The target was endoribonuclease YbeY from Candidatus Amesbacteria, a member of a family involved in ribosomal RNA maturation. Its site spanned several strands, one side of a helix and a long loop, mixing hydrophobic and charged side chains.

Target sequence: MINTVIINELGYKVDRDGLLAAVEETIRSKGVKERTEIVISLVDEAEMKKLHKQYMETDETTDVLSFPLEFDRVYPDGITRLGDIAVCVPVAERQARENGRSIQEEINFLVRHGAMHLLGVHHE

The starting binder was an antibody Fv: VH: QVQLQESGPGLVKPSQTLSLTCSFSGWSSKETLGILGWIRQPSGKGLEWLAYIYSNGKKRYNPSLKSRLTISKDTSKNQVSLKITSVTAADTAVYFCARLSPFRLNYWGQGTLVTVSS VL: DIQMTQSTSSLSASVGDRVTITCRASQRISYYLAWYQQKPGKAVKLLIYYASLLQSGVPSRFSGSGSGTDYTLTISSLQQEDFATYFCQQSYQDSPTFGQGTKLEIK

Predicted starting complex, target first:
Amino acid sequence: MINTVIINELGYKVDRDGLLAAVEETIRSKGVKERTEIVISLVDEAEMKKLHKQYMETDETTDVLSFPLEFDRVYPDGITRLGDIAVCVPVAERQARENGRSIQEEINFLVRHGAMHLLGVHHE
Amino acid sequence: QVQLQESGPGLVKPSQTLSLTCSFSGWSSKETLGILGWIRQPSGKGLEWLAYIYSNGKKRYNPSLKSRLTISKDTSKNQVSLKITSVTAADTAVYFCARLSPFRLNYWGQGTLVTVSS
Amino acid sequence: DIQMTQSTSSLSASVGDRVTITCRASQRISYYLAWYQQKPGKAVKLLIYYASLLQSGVPSRFSGSGSGTDYTLTISSLQQEDFATYFCQQSYQDSPTFGQGTKLEIK
Repeated sequence: MINTVIINELGYKVDRDGLLAAVEETIRSKGVKERTEIVISLVDEAEMKKLHKQYMETDETTDVLSFPLEFDRVYPDGITRLGDIAVCVPVAERQARENGRSIQEEINFLVRHGAMHLLGVHHE
Repeated sequence: QVQLQESGPGLVKPSQTLSLTCSFSGWSSKETLGILGWIRQPSGKGLEWLAYIYSNGKKRYNPSLKSRLTISKDTSKNQVSLKITSVTAADTAVYFCARLSPFRLNYWGQGTLVTVSS
Repeated sequence: DIQMTQSTSSLSASVGDRVTITCRASQRISYYLAWYQQKPGKAVKLLIYYASLLQSGVPSRFSGSGSGTDYTLTISSLQQEDFATYFCQQSYQDSPTFGQGTKLEIK
């Protein structure tokens, strides 16, 4: 079982089922069997710039950041928490236009990329 | 198993340097946004952050203690260390190592007691 | 740095009571607030993150609310195991800071 928590305080229009499917496909592609959790935060450019400055020491905006958590620790509920992913929706919107695909397709792509990064830290 | 473990001297005399080490395991050596921090708790008191070290080497120090603190990371040993110079009785506390994410401190070590006494 | 203030340092309550613990930030922190539980000699446990999101595995009797500078942790029906110290923490700045704690004691 895969628990995907979506933080969308700004109310961006997203296909929640699409995001959940993208995460599940990515986790299954690496053969992960245990119960896992991933948090996805949908943020604006200002918040991404702040996160980027805090964690990357530059004042740039980027499309996705991933924040791996400890994978060796199983919580009392039996869930391994893989980490957090931040996706900058305005950047994804621009990239979708540039790449000739829908906004939802671009967000799903960025979520897969972030999830692969978390899995690369935990399940190489 | 235990993924963050603090070690320290237990007892330190005033004016000396307190050295702490946090050992971590299960951590990929690949570039990630992994963050470690040191937090302390004097007996019966609240939590006080001391220093954070980021995956890119960036360091942050509590301004009230900055002149006495040094945080360092040895990725070959999977260790993060903290030094506090010129200790006094006010530095007596339980010292925790913790791993950070943007919204929360997610992992805490069990803590190690350090007493500053003559 | 952003100062976090928990105006109540201790509360007395009975099993079954509804308890509210408050936390105030010295400036707006835009929901970047977590609540932790600590028992003597035990590791610190995350309860609530992003002001109102329940950490998985935490009982549903715990909830968080608030905005801007004012945030609350609510325990809807206290259990014996809930007697502990509760801390808030902001992560809005790159120097996360903590409230001084609220100790919840048996009445």

All structures and binding outcomes here were predicted, and none was measured. Binder residues carry H: or L: for the heavy or light chain, and target residues have no prefix. Numbering runs sequentially along each chain. Each step was made on the current lead, initially the starting design, and compared with it.

Step 1 was H:Thr32Tyr + H:Lys58Gln. The CDR-H1 threonine had grazed Val121, and the CDR-H2 lysine Lys53 and Gln54. Provided both mutations were present, the binder's hold was predicted to loosen. No reliable pose emerged to explain why, and the pair was dropped.

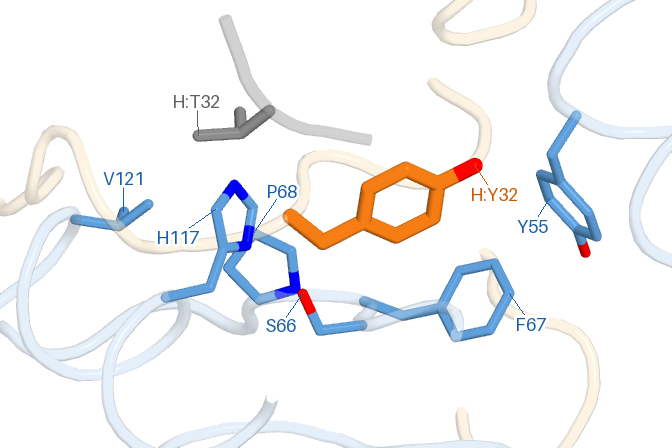
H:Thr32Tyr laid onto the earlier pose near Phe67, Pro68 and Val121, with the old side chain gray, the new one orange and target residues blue. Dashes in these pictures mark polar contacts in a single prediction; the description keeps to bonds found in a majority of the models.

Step 2, H:Pro102Phe, changed a CDR-H3 proline that rested against Leu51, Tyr55 and Phe67. With it, the modelled hold loosened, and the proline stayed. The variant could not be placed confidently, perhaps because the rigid ring was too bulky for this hydrophobic patch.

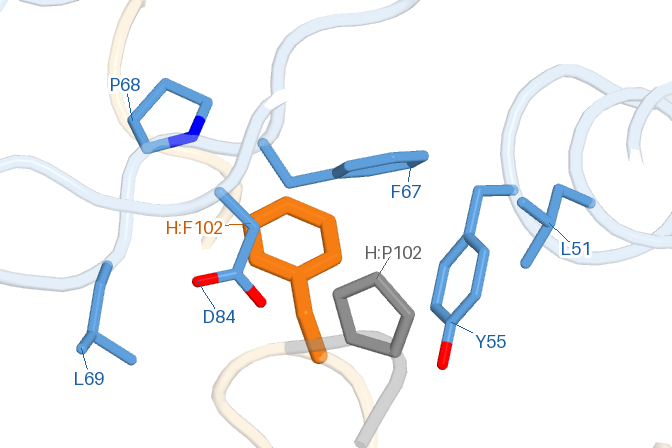
H:Pro102Phe beside Leu51, Tyr55 and Phe67.

Step 3, H:Glu31Arg, reversed the charge of a CDR-H1 residue with no consistent target contact. The predicted change in binding was a large increase, making this the current lead. The arginine lay against Phe71, while H:Asn56 lost its hydrogen bond to the Met56 backbone. Arginine's flat, positive end probably suited both the aromatic ring and the acidic loop around it.

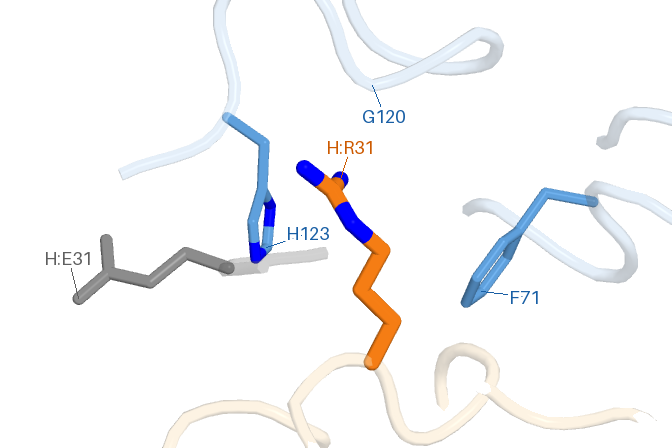
H:Glu31Arg near Phe71 and His123, with the old binder laid onto the new pose.

Step 4, H:Ser101Gly, removed a CDR-H3 hydroxyl that hydrogen-bonded to Asp84. Provided glycine was there, the hold was expected to loosen, so serine was kept. Glycine only brushed Tyr55, and H:Pro102 left Leu51, although H:Leu33 reached Pro68. The missing bond and added flexibility may have unsettled the loop.

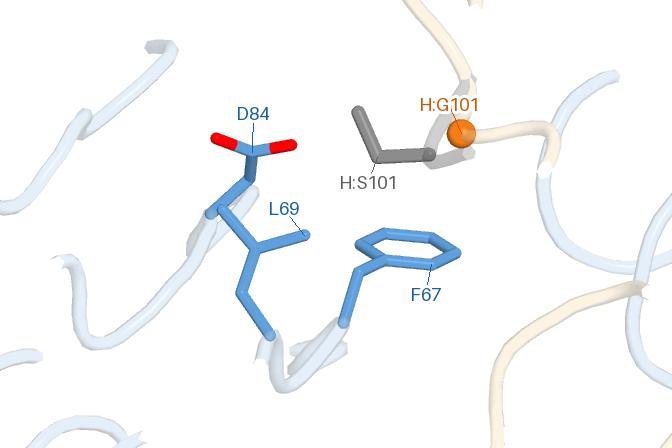
H:Ser101Gly with Phe67, Leu69 and Asp84.

Step 5 was H:Ile35Leu + H:Pro102Ala. Both old residues, in CDR-H1 and CDR-H3, had leaned on Tyr55, and the proline also on Leu51 and Phe67. With the pair, the computed hold loosened greatly, and neither was retained. There was no dependable pose. Poorer packing around Tyr55 was plausible, but neither mutation could be blamed alone.

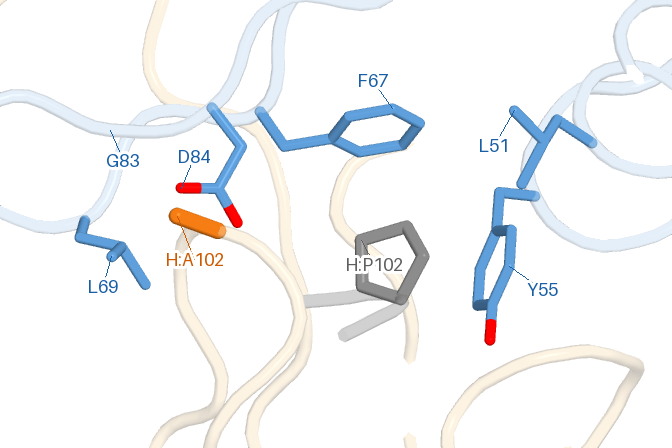
H:Pro102Ala laid onto the earlier pose, near Leu51, Tyr55 and Phe67.

Step 6 repeated H:Pro102Phe at the same Leu51, Tyr55 and Phe67 patch, now alongside H:Arg31. The predicted effect on binding was a large decrease, and the current lead stood. Again the pose was uncertain, suggesting that the arginine could not offset an ill-fitting ring.

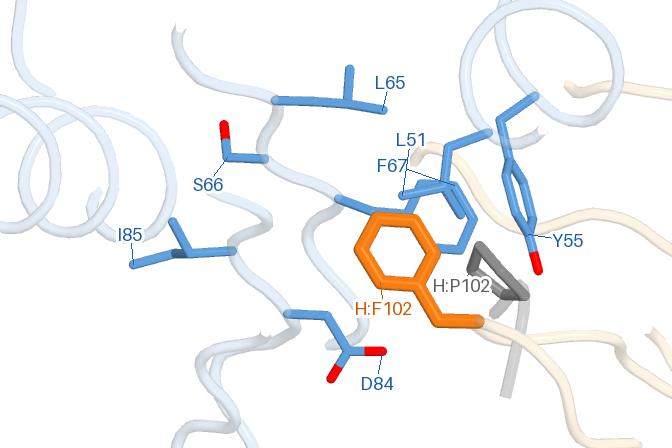
H:Pro102Phe among Leu51, Tyr55, Phe67 and Asp84.

Step 7 was H:Arg99Gly + L:Tyr32Leu. The CDR-H3 arginine had skimmed Leu69, while the CDR-L1 tyrosine packed against and hydrogen-bonded to Glu47. Provided both were replaced, the modelled hold loosened sharply, and the variant was set aside. The binder sat in a different pose, with L:Leu32 on Leu69 and H:Gly99 lacking a stable partner. Losing the Glu47 bond, making CDR-H3 more flexible, or both could have been responsible.

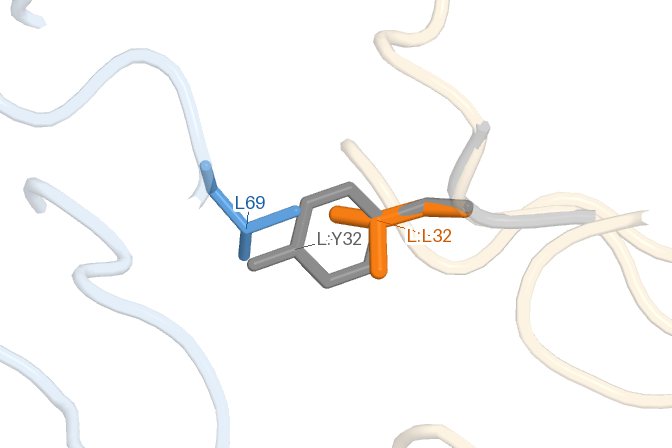
L:Tyr32Leu and Leu69, with the old binder laid onto the new pose.

Step 8, L:Ser56Asp, altered a CDR-L2 serine that hydrogen-bonded to Glu37 and Arg81, and to Arg81 through its backbone too. With aspartate, the predicted hold became far looser, so serine remained. No trustworthy pose was found, but repulsion from Glu37 was a likely cause.

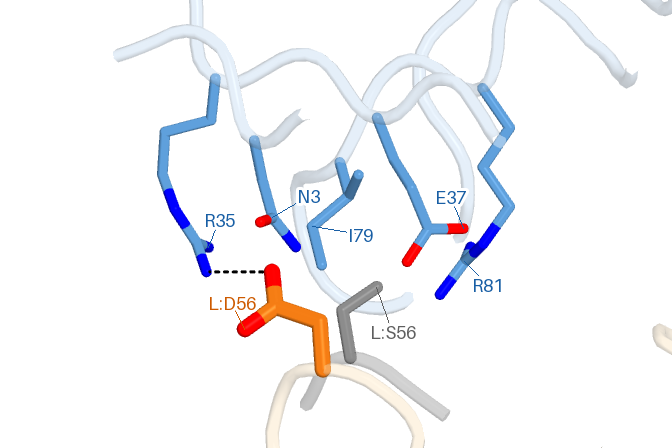
L:Ser56Asp near Glu37, Ile79 and Arg81.

Step 9 was H:Ser55Arg + H:Pro102Leu. The CDR-H2 serine had no regular partner, and the proline still met Leu51, Tyr55 and Phe67. The computed change in binding was an increase, and both entered the current lead. In a shifted pose, H:Arg55 met Pro68, while H:Leu102 kept the proline's partners, packed against Asp84 and hydrogen-bonded to it through its own backbone. H:Arg99 formed a salt bridge with Glu70, and the L:Ser91 and L:Gln93 backbones bonded to Gln54, though some packing was lost, including H:Ile35 on Tyr55. Leucine has the backbone NH that proline lacks and is more adaptable than phenylalanine, which may have helped, but its contribution was not separated from the arginine's.

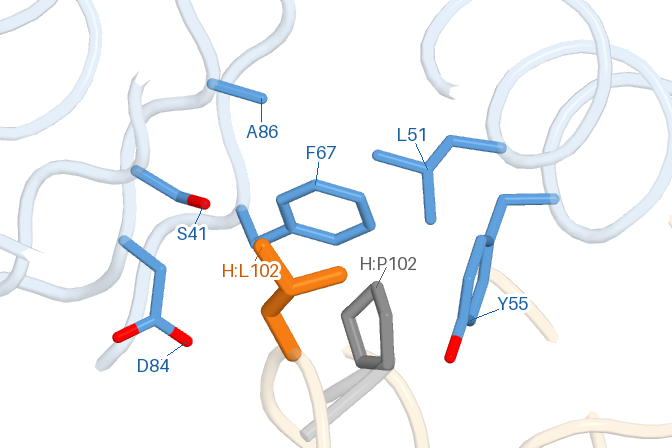
H:Pro102Leu with Leu51, Tyr55, Phe67 and Asp84.

Step 10, H:Phe103Gly, removed a CDR-H3 ring lying against Ile7 and Ser41. Provided the ring was absent, the hold was predicted to loosen, so it was retained. The pose shifted, the glycine backbone bonded to Tyr55, and H:Arg55 and H:Leu102 left Pro68 and Leu51, respectively. New light-chain contacts with Ile7, Glu47 and Asp84 apparently did not compensate.

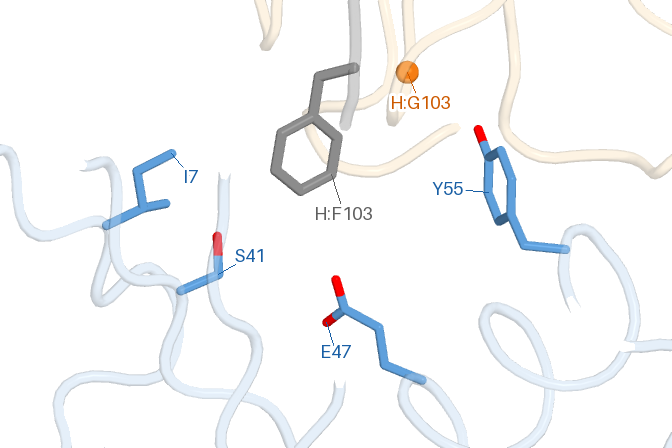
H:Phe103Gly with Ile7, Ser41, Glu47 and Tyr55.

Step 11, H:Arg31Glu, restored the starting residue where arginine had met Phe71. With the reversal, the modelled hold loosened, and arginine stayed. Glutamate only grazed His122, and the L:Ser91 and L:Gln93 bonds to Gln54 disappeared. This supported the inference that arginine suited the surroundings of Phe71.

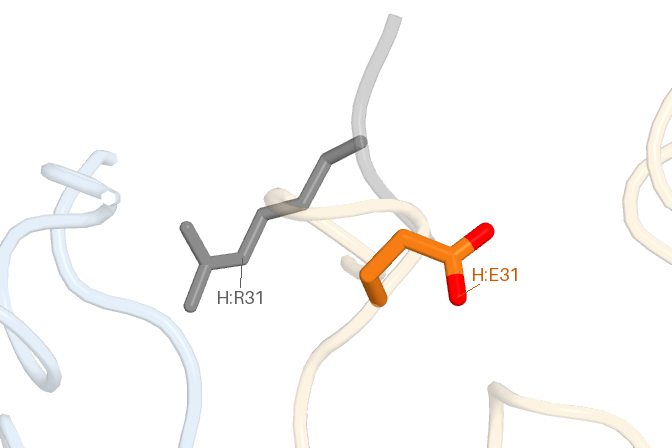
H:Arg31Glu, with the old binder laid onto the new pose.

Step 12, L:Tyr49Val, shortened a framework residue in only faint contact with Val5 and Val39. The predicted result was a large decrease in binding, and tyrosine was kept. The variant had no reliable pose. Such light contacts did not explain the loss, though the ring may have braced neighbouring binder loops.

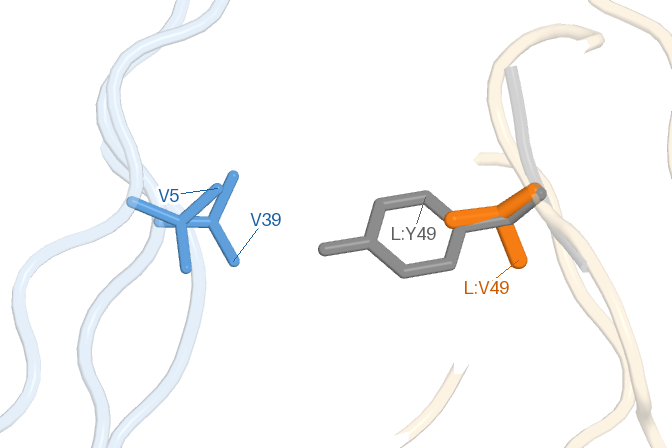
L:Tyr49Val beside Val5 and Val39.

Step 13 was H:Ser28Met + L:Ser56Thr. The CDR-H1 serine had brushed Asp72 and Arg73, and the CDR-L2 serine bonded to Glu37 and Arg81. Provided both mutations were present, the computed hold loosened, and neither was carried forward. Methionine scarcely reached Glu70. Threonine met Ile79 and kept the Glu37 and backbone bonds, but lost the side-chain bond to Arg81, while L:Ser91 and L:Gln93 released Gln54. Those losses may have mattered, although neither mutation was tested alone.

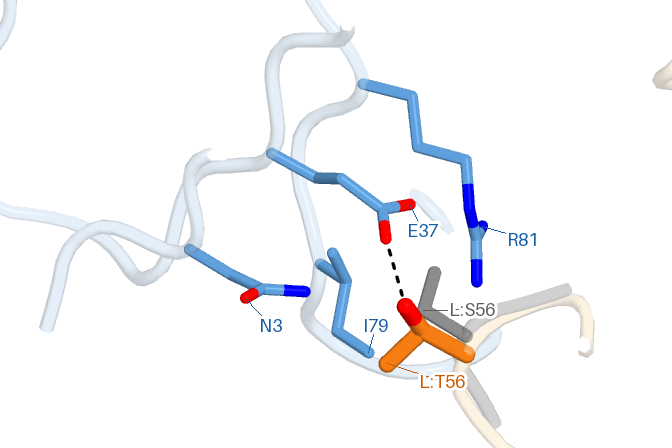
L:Ser56Thr near Glu37, Ile79 and Arg81.

Step 14, L:Tyr92Thr, changed a CDR-L3 residue that engaged Lys50 by packing and through its own backbone. With threonine, the predicted hold loosened, leaving the current lead in place. The new residue merely skimmed Gln54, and H:Phe103 came away from Ile7 and Ser41. These losses seemingly outweighed new heavy-chain contacts with Thr58, Phe67 and Leu69.

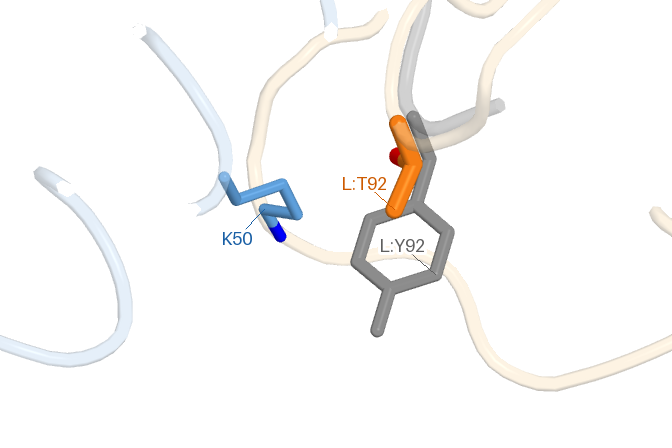
L:Tyr92Thr beside Lys50.

Step 15, H:Asn106Ile, replaced a CDR-H3 asparagine that lightly touched Leu69 and Arg81. The modelled change in binding was an increase, and the variant became the current lead. Isoleucine packed against both, probably because its nonpolar branches matched the leucine and the arginine's hydrocarbon stem. Elsewhere, H:Ile35 regained Tyr55, H:Arg99 bonded to the Pro68 backbone, and L:Tyr32 met Lys50.

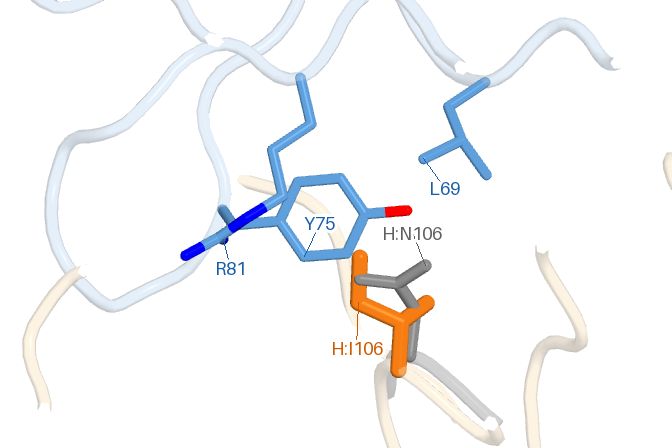
H:Asn106Ile with Leu69, Tyr75 and Arg81.

Step 16, H:Asn56His, changed a CDR-H2 residue that by then had no lasting target contact. Provided histidine was present, the hold was expected to stay about the same, and it was not adopted. Histidine found no partner either, which probably explained the tolerance. H:Lys58 gained a bond to the Lys53 backbone as L:Tyr32 left Lys50.

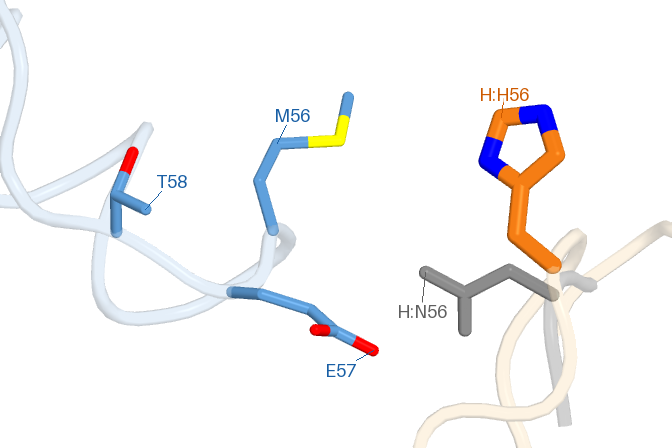
H:Asn56His near Met56, Glu57 and Thr58.

Step 17, L:Tyr92Glu, replaced the tyrosine that lay against Lys50 and used its backbone to bond to Lys50 and Gln54. With glutamate, the predicted hold was essentially unchanged, and tyrosine stayed. Glutamate kept the backbone bond to Lys50 and added a salt bridge to it, perhaps balancing the lost ring packing and Gln54 contacts.

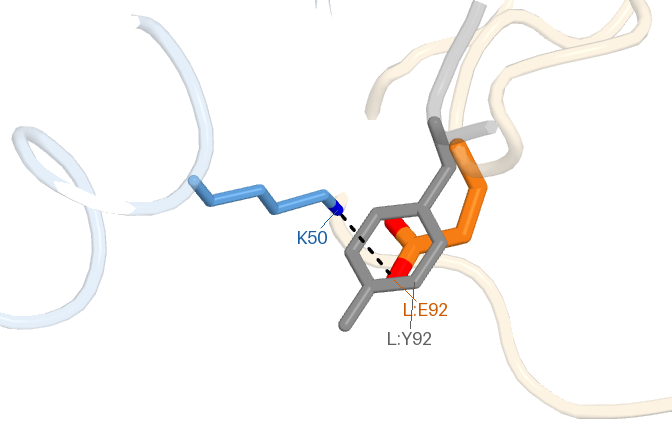
L:Tyr92Glu beside Lys50.

The best design overall came from step 15. It carried H:Glu31Arg + H:Ser55Arg + H:Pro102Leu + H:Asn106Ile and was predicted to bind far better than the start, with a confidently modelled interface.

Final sequence: VH: QVQLQESGPGLVKPSQTLSLTCSFSGWSSKRTLGILGWIRQPSGKGLEWLAYIYRNGKKRYNPSLKSRLTISKDTSKNQVSLKITSVTAADTAVYFCARLSLFRLIYWGQGTLVTVSS VL: DIQMTQSTSSLSASVGDRVTITCRASQRISYYLAWYQQKPGKAVKLLIYYASLLQSGVPSRFSGSGSGTDYTLTISSLQQEDFATYFCQQSYQDSPTFGQGTKLEIK

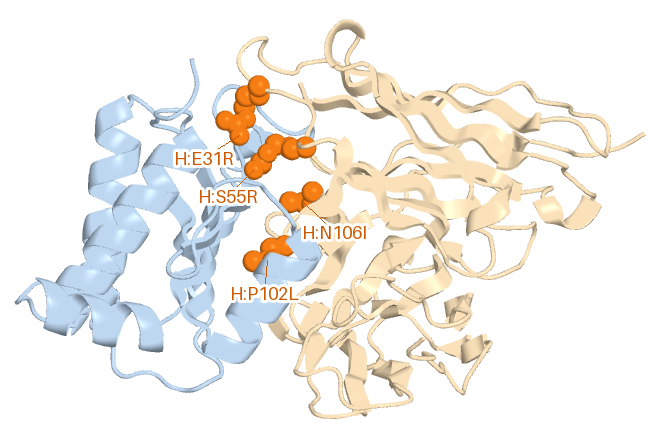
The whole final complex, with the target pale blue, the binder pale orange and side chains that differ from the start as orange spheres.

For this target, the predictions favored an interface centred on CDR-H3. It placed leucine at H:102 against Leu51 and Phe67 (tested only together with H:Arg55), an aromatic ring at H:103 against Ile7 and Ser41, and a branched hydrophobic residue at H:106 against Leu69 and Arg81. Asp84 was met by the H:Ser101 hydroxyl, the H:Leu102 backbone and the charge of H:Arg104, which was never varied. Around that core, they favored arginine at H:31 for Phe71, serine at L:56 for Glu37 and Arg81, tyrosine at framework position L:49, and a side chain at L:92 able to engage Lys50, whether tyrosine or glutamate.

The predictions disfavored acidic residues at H:31 or L:56, phenylalanine at H:102, glycine at H:101 or H:103, valine at L:49 and threonine at L:92. They also leaned toward keeping H:Ile35, H:Arg99 and L:Tyr32, though that evidence came only from paired mutations.